Biochemist: The target is an anti-anti-sigma factor from Actinophytocola.

Target sequence: MSRNTRRAVVRRESAHQHFSVLQIHERDDLEKIHPIGEIDLYTAPMLRDAIADTERRQVPNVLVDMSEVPFLALVGVQVLREANERSTDEHRRLALVAPTHPVRRVLTLTEVTDELEIYVTLPNAMSALTRV

Starting nanobody, numbered sequentially: QVKLEESGGGSVQTGGSLRLTCAASGRTDSVYSMGWFRQAPGKEREFVSGIMLKRGNTGYADSVKGRFTISRDNAKNTVDLQMNSLKPEDTAIYYCAAMGFPGWSTDEDDYDYWGQGTQVTVSS

Predicted structure:
């Protein structure tokens, strides 16, 4: 039997709009947070909580994969902005994958594109997030 | 509006080198990344290399890794592609492209601005 190098997956779910957040341990030094569904006033706290959990565990590299987020409200942008500030202050790395035009448009219009480390594709982000 | 102009194309023999330059003008403060695509006769246009202008992160197609180097000069609003160890299969029209979003992509539909292209020909 081959030993599975399974990445641990934690799923946070809400009945509201069938929203969930997956937390996937990609490497010892990298966790991927994968929200699924619309990020709005009601669901943004779940994203905030997932990021906060990585901060309590001092995960050095966190990647937020927005590929299954069809809508990102301003409250969600603020969650990401505040998380990035905390990561910078603590010498941790936060990056985003934003492959869809609606999410990229919101990030552009809210003027966070100079603040956040953003990649258009997951493979490019994974490649860029090397060990410290 | 952003205008991209390529220069530096030409003909070389196999093993030679060329340096392409793309100059951006107009509302360049709305450009966050730039890159290069190429199109050989009868083939689809394909990603070659890209660079995030502010952070400096770079990406390369597997076929050019180790041979091509992308670099930027933000003061001049230019991006260069140094092409070494050229092969006949590198023969193509090379296009500069730019995106109003930080990052780079292999999907040409993600790029907002395009140059007219410059011919690179590598002979045996």
């Amino acid at each position: 039997m081959s030993r599975n190098t399974r990445r641990a997956v934690v799923r946070r779910e809400s009945a509201h709009q069938h929203f969930s957040v997956l937390q996937i341990h990609e490497r010892d030094d990298l966790e991927k947070i994968h929200p699924i569904g619309e990020i709005d006033l009601y669901t943004a706290p779940m994203l905030r909580d997932a990021i906060a959990d990585t901060e309590r565990r001092q995960v050095p590299n966190v990647l937020v994969d927005m590929s299954e987020v069809p809508f990102l409200a301003l409250v969600g942008v603020q969650v990401l902005r505040e998380a990035n500030e905390r990561s910078t202050d603590e010498h941790r790395r936060l990056a985003l994958v934003a492959p869809t035009h609606p999410v990229r448009r919101v990030l552009t219009l809210t003027e966070v594109t100079d603040e956040l480390e953003i990649y258009v594709t997951l493979p490019n982000a994974m490649s860029a997030l090397t060990r410290v | 509006q952003v205008k991209l102009e390529e220069s530096g194309g030409g003909s070389v023999q196999t093993g030679g080198s060329l340096r392409l330059t793309c100059a951006a003008s107009g509302r360049t403060d709305s450009v966050y990344s730039m890159g290069w695509f190429r199109q050989a006769p009868g083939k689809e246009r394909e990603f070659v290399s890209g660079i995030m202008l502010k952070r400096g992160n770079t990406g390369y197609a597997d076929s050019v890794k180790g041979r091509f180097t992308i670099s930027r000069d933000n003061a001049k609003n230019t991006v260069d592609l140094q092409m070494n160890s050229l092969k006949p299969e590198d023969t193509a029209i090379y296009y500069c492209a730019a995106m109003g979003f930080p990052g780079w992509s292999t999907d040409e539909d993600d790029y907002d601005y395009w140059g007219q292209g410059t011919q690179v020909t590598v002979s045996s």

The structures and binding effects we discuss are all computed, not measured.

The first design combines W104N and D110F in CDR3. Binder Trp104 rests against target Asn124, while binder Asp110 hydrogen-bonds to target His101 and forms a salt bridge with target Arg104. Is it predicted to bind better than the starting nanobody?

Structural biologist: Probably not; it is expected to fall far short, with no reliable pose. Losing both an aromatic surface and a charge pair may be responsible. The start remains the running best.

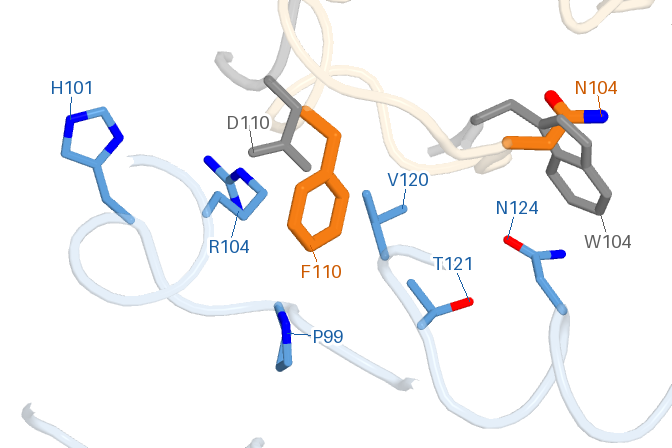
D110F and W104N near target His101, Arg104 and Asn124, with old side chains gray, new ones orange and target residues blue. These views use one predicted model apiece and draw its polar contacts as dashes; the text follows the consensus of the predictions, so the two can differ.

Biochemist: Next come Y32T and F101I. Binder Tyr32, in CDR1, touches target Thr113 and Asp114; binder Phe101 lies against target Ala98, Arg104, Leu107, Thr113, Ile118 and Val120. Would this outcompete the running best?

Structural biologist: No, plausibly it would lose heavily. No dependable pose emerges, perhaps because smaller side chains cannot cover what the two rings did.

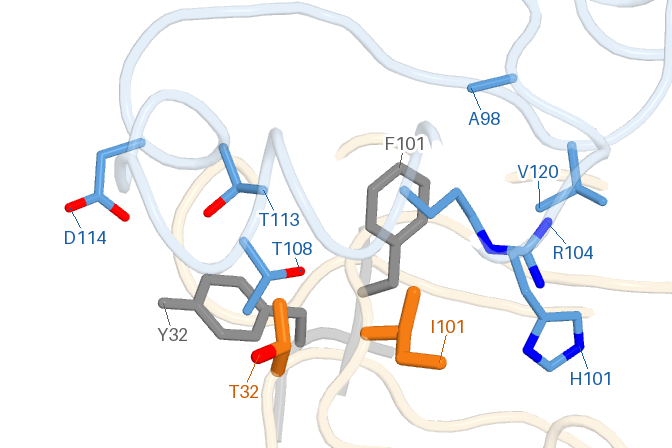
F101I and Y32T beside target Arg104, Thr113, Asp114 and Val120.

Biochemist: F101S replaces that same phenylalanine, alongside D109Q, where the binder's aspartate grazes target His101. Is predicted affinity likely to rise or fall?

Structural biologist: Likely to fall, and the pose is uncertain. Serine may give up the ring's packing without compensation, though either replacement could contribute.

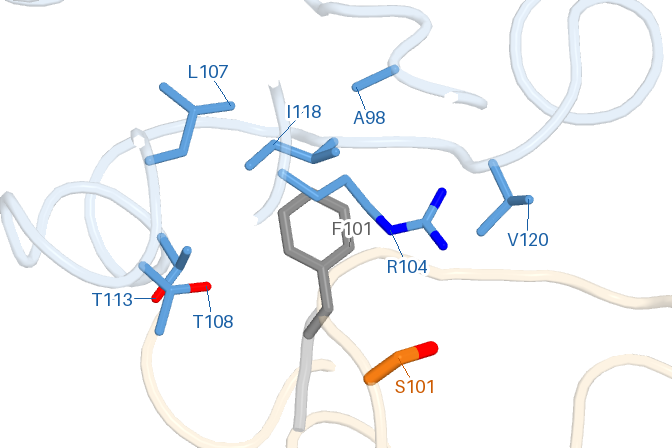
F101S with target Ala98, Leu107, Ile118 and Val120.

Biochemist: Take G100A and W104P. Binder Gly100 only brushes target Thr108, and binder Trp104 meets target Asn124. Would this beat the running best?

Structural biologist: Probably not; it would fall short, and the model cannot place it confidently. Both replacements restrict the backbone, which may distort CDR3.

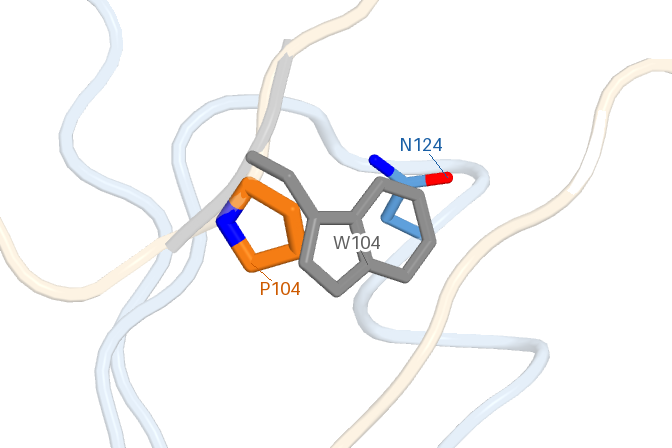
W104P beside target Asn124.

Biochemist: What about F101E with W104F, replacing the binder's rings on the largely hydrophobic patch and on target Asn124? Would that outcompete the running best?

Structural biologist: Yes, plausibly it would, and both replacements carry forward. The pose shifts. Binder Glu101 hydrogen-bonds to target His101 and forms salt bridges with target Arg104 and Arg105. Binder Phe104 packs against target Tyr119 and Asn124, making backbone-to-backbone hydrogen bonds with target Ile118 and Val120. Binder Asp110 loses its salt bridge, and binder Asn57 its bond to target Tyr119. Charge matching and strand-like pairing presumably outweigh those losses, but neither replacement earns the credit alone.

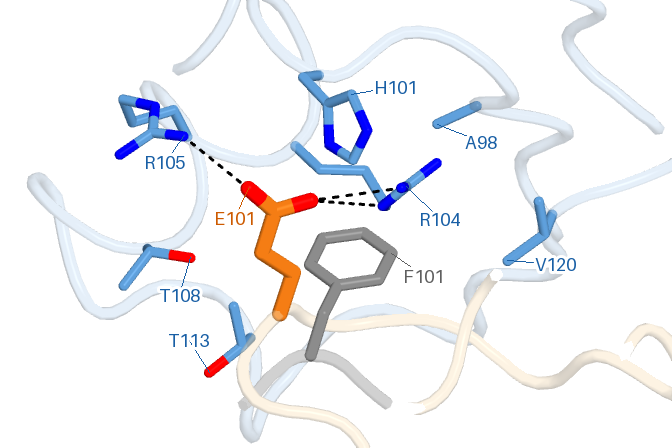
F101E with target His101, Arg104 and Arg105.

Biochemist: Now F104H changes the binder's ring lying on target Tyr119 and Asn124. Is affinity expected to go up or down?

Structural biologist: Likely down. Histidine keeps the same contacts, although binder Pro102 loses a backbone hydrogen bond to target Arg104. A more polar ring may suit the tyrosine's surface less well.

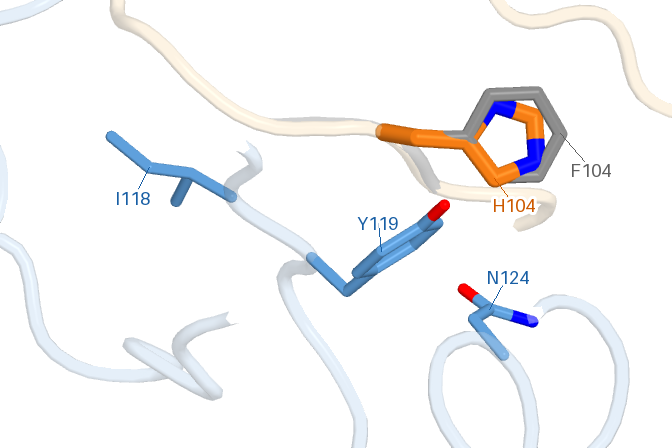
F104H beside target Ile118, Tyr119 and Asn124.

Biochemist: Consider E101Q and T106N. Binder Glu101 engages the target's histidine and two arginines, and binder Thr106 hydrogen-bonds to target Asn124. Would this be expected to bind better than the running best?

Structural biologist: Probably not; it is predicted to fall well short, with no trustworthy pose. Neutral glutamine cannot form salt bridges, a reasonable explanation, though the asparagine may also matter.

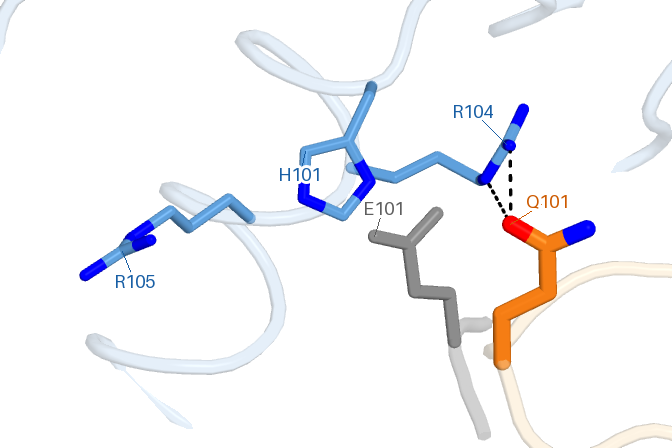
E101Q with target His101, Arg104 and Arg105.

Biochemist: Next are P102V and G103A. Binder Pro102 touches target Arg104, Thr108 and Thr113, with that backbone bond to the arginine; binder Gly103 skims target Ile118 and Val120. Would this win against the running best?

Structural biologist: No, it is expected to lose badly, and its placement is unresolved. Alanine might crowd the target's strand or disfavor a bend that glycine allows, but this design cannot separate the replacements.

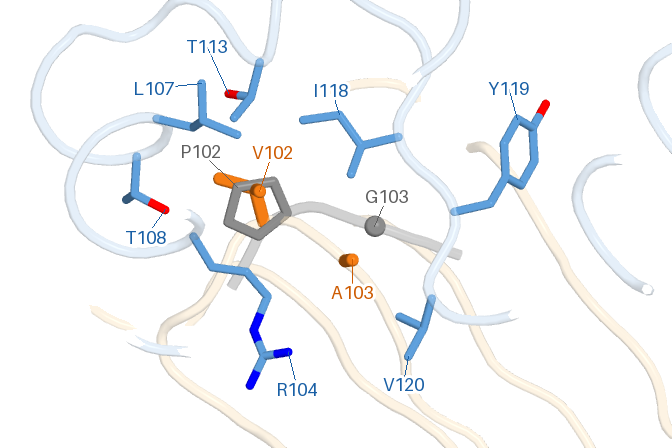
P102V and G103A near target Arg104, Thr108, Ile118 and Val120.

Biochemist: R55Y is in CDR2. Binder Arg55 hydrogen-bonds to the backbone of target Glu115, lies along Leu116 and Glu117, and forms a salt bridge with the latter. Is a gain or loss of affinity predicted?

Structural biologist: A large loss is likely, with no convincing pose. Tyrosine lacks the positive charge that appears to suit this acidic stretch.

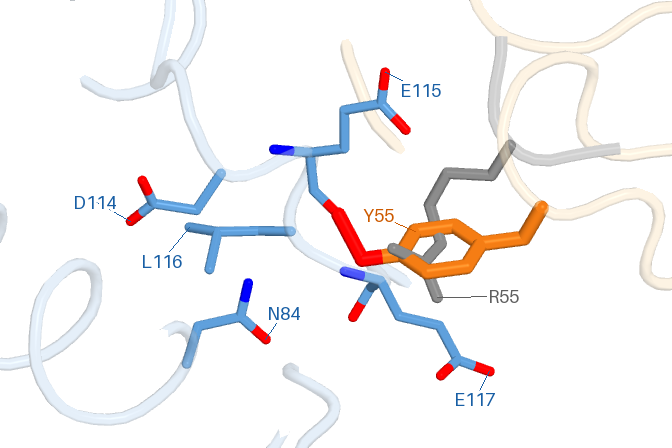
R55Y beside target Glu115, Leu116 and Glu117.

Biochemist: F104G removes the binder's ring from target Tyr119 and Asn124. Supposing it were made, would it beat the running best?

Structural biologist: Probably not; it would trail by a wide margin, and no firm pose appears. Glycine offers no side-chain packing, and its flexibility may undermine the backbone pairing.

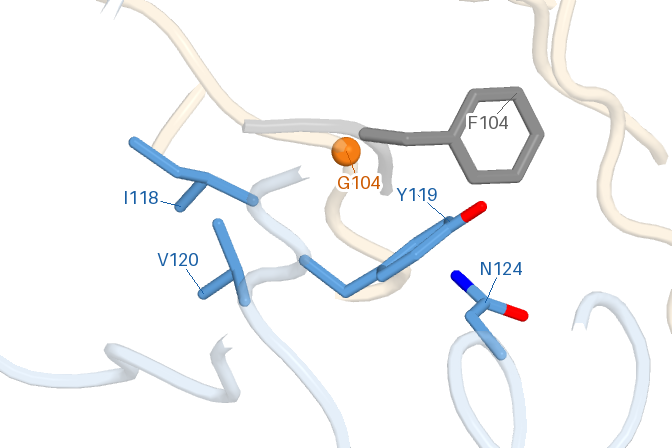
F104G with target Ile118, Tyr119, Val120 and Asn124.

Biochemist: Now R55I and F104L together replace the binder's arginine at target Glu117 and its ring at target Tyr119. Would that outcompete the running best?

Structural biologist: No, plausibly it would lose. Binder Ile55 touches target Asp114, Glu115 and Leu116 but makes no salt bridge or hydrogen bond. Binder Leu104 keeps the backbone pairing and Tyr119 contact but misses target Asn124. Binder Met52 trades target Tyr119 for Ile118, and binder Asn57 reaches target Glu117. The new packing apparently cannot repay what is lost.

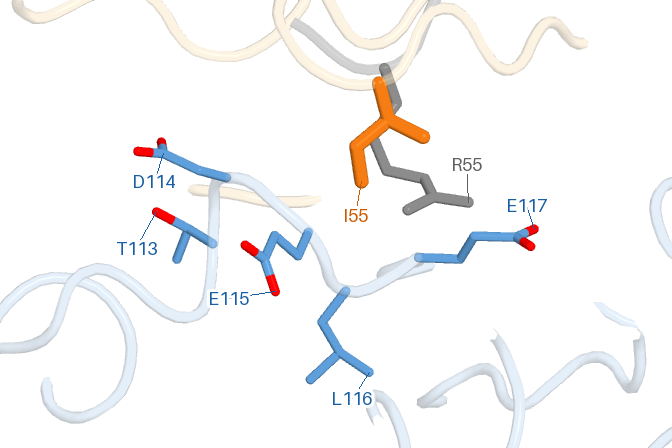
R55I beside target Asp114, Glu115, Leu116 and Glu117.

Biochemist: E101F restores the binder's original phenylalanine, together with T106R. The outgoing glutamate pairs with the target's arginines, and the threonine with target Asn124. Which way is affinity expected to move?

Structural biologist: Sharply down, by prediction, with the pose left uncertain. Phenylalanine works in the starting pose, but here it sacrifices salt bridges, and a long arginine may fit poorly in threonine's place.

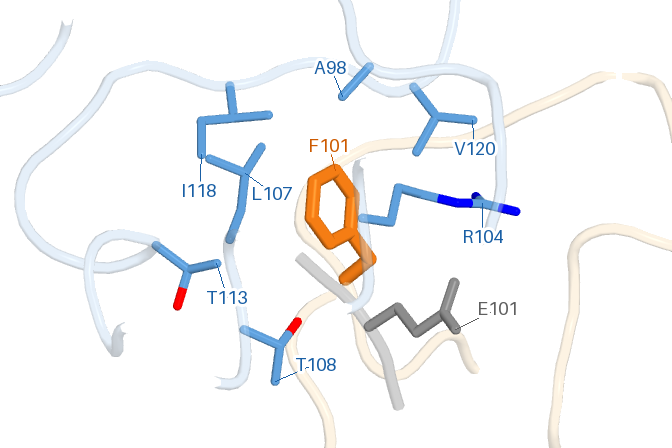
E101F with target Arg104, Leu107, Ile118 and Val120.

Biochemist: And T106S with D110L? Binder Thr106 bonds to target Asn124, while binder Asp110 now hardly reaches target Val120. Would this beat the running best?

Structural biologist: Probably not; it would fall far short. Yet binder Ser106 keeps the hydrogen bonds and binder Leu110 packs against target Val120, so the contacts do not explain it.

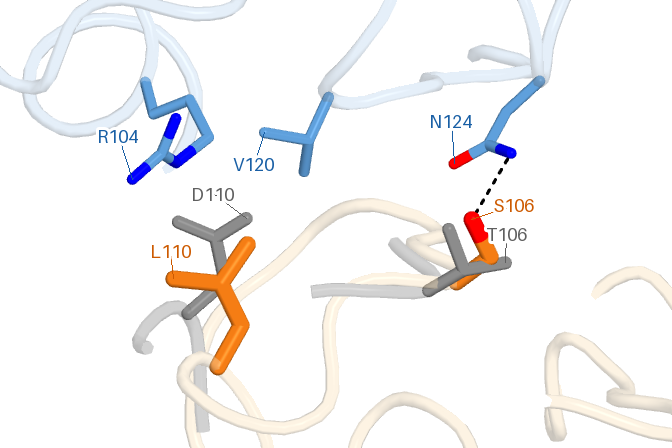
T106S and D110L near target Arg104, Val120 and Asn124.

Biochemist: Take K54R with P102V. Binder Lys54 forms a salt bridge with target Asp114, and binder Pro102 sits against target Arg104, Thr108 and Thr113. Would this outcompete the running best?

Structural biologist: Yes, plausibly by a wide margin, and both replacements are kept. Binder Arg54 preserves the salt bridge. Binder Val102 packs against target Leu107, Thr108 and Ile118, and its backbone hydrogen-bonds to that threonine, while binder Glu101 loses its packing on target His101. Valine's branched side chain and free backbone NH seem suited here, though arginine may contribute. This also casts suspicion on G103A in the earlier pairing.

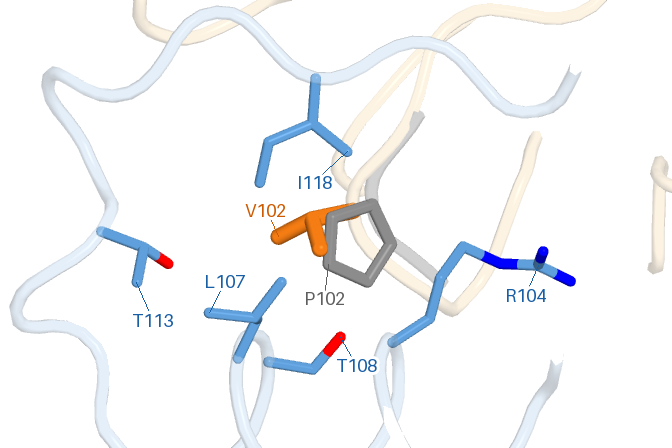
P102V with target Leu107, Thr108, Thr113 and Ile118.

Biochemist: S33L changes a binder CDR1 serine with no consistent target contact. Is it predicted to gain or lose affinity?

Structural biologist: Likely to gain, so it becomes the running best. Leucine makes no consistent contact either, but binder Phe104 picks up packing against target Asn124. The effect may be indirect, perhaps through support of CDR3.

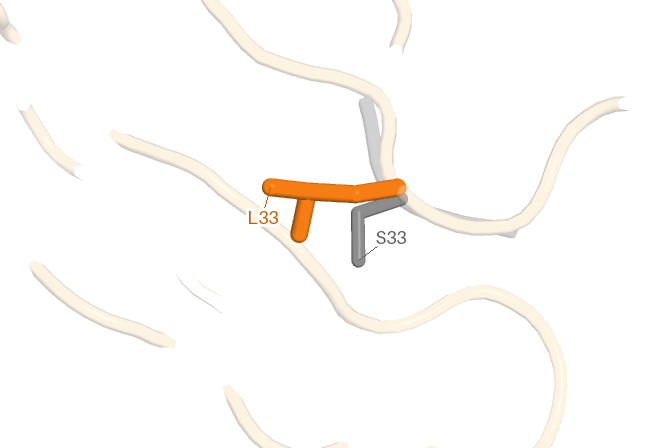
S33L, with no target residue close enough to be drawn.

Biochemist: Which design is best overall?

Structural biologist: The one carrying S33L, K54R, F101E, P102V and W104F. It has a confidently modelled interface and is predicted to bind far better than the start.

Final sequence: QVKLEESGGGSVQTGGSLRLTCAASGRTDSVYLMGWFRQAPGKEREFVSGIMLRRGNTGYADSVKGRFTISRDNAKNTVDLQMNSLKPEDTAIYYCAAMGEVGFSTDEDDYDYWGQGTQVTVSS

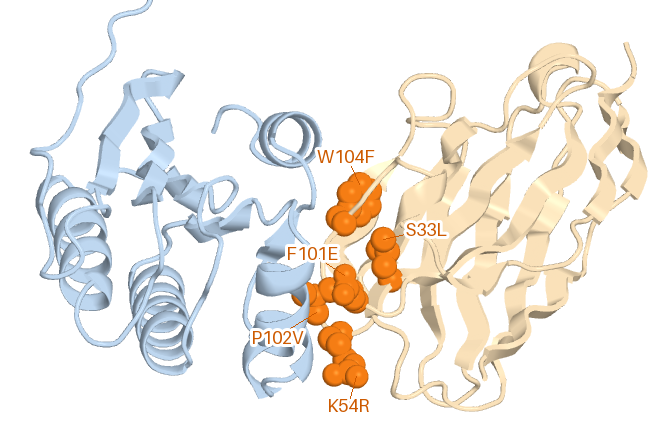
The whole final complex, with the target pale blue, the binder pale orange and side chains that differ from the start as orange spheres.

Biochemist: So what does this target want from a binder?

Structural biologist: The predictions favor opposite charges on two patches: arginines at binder positions 54 and 55 for target Asp114 and Glu117, and glutamate at binder 101 for target His101 and Arg104. They also favor valine at binder 102 against target Leu107, Thr108 and Ile118, and phenylalanine at binder 104, covering target Tyr119 while its backbone pairs with target Ile118 and Val120. Binder Thr106 adds a hydrogen bond to target Asn124, and binder Leu33 seems to help indirectly.

In this pose, they argue against removing the charge at binder 55 or 101, and against glycine or a polar ring at binder 104. Binder Gly103 and Thr106 look safest left alone, although the evidence there, as for Glu101, comes from paired replacements.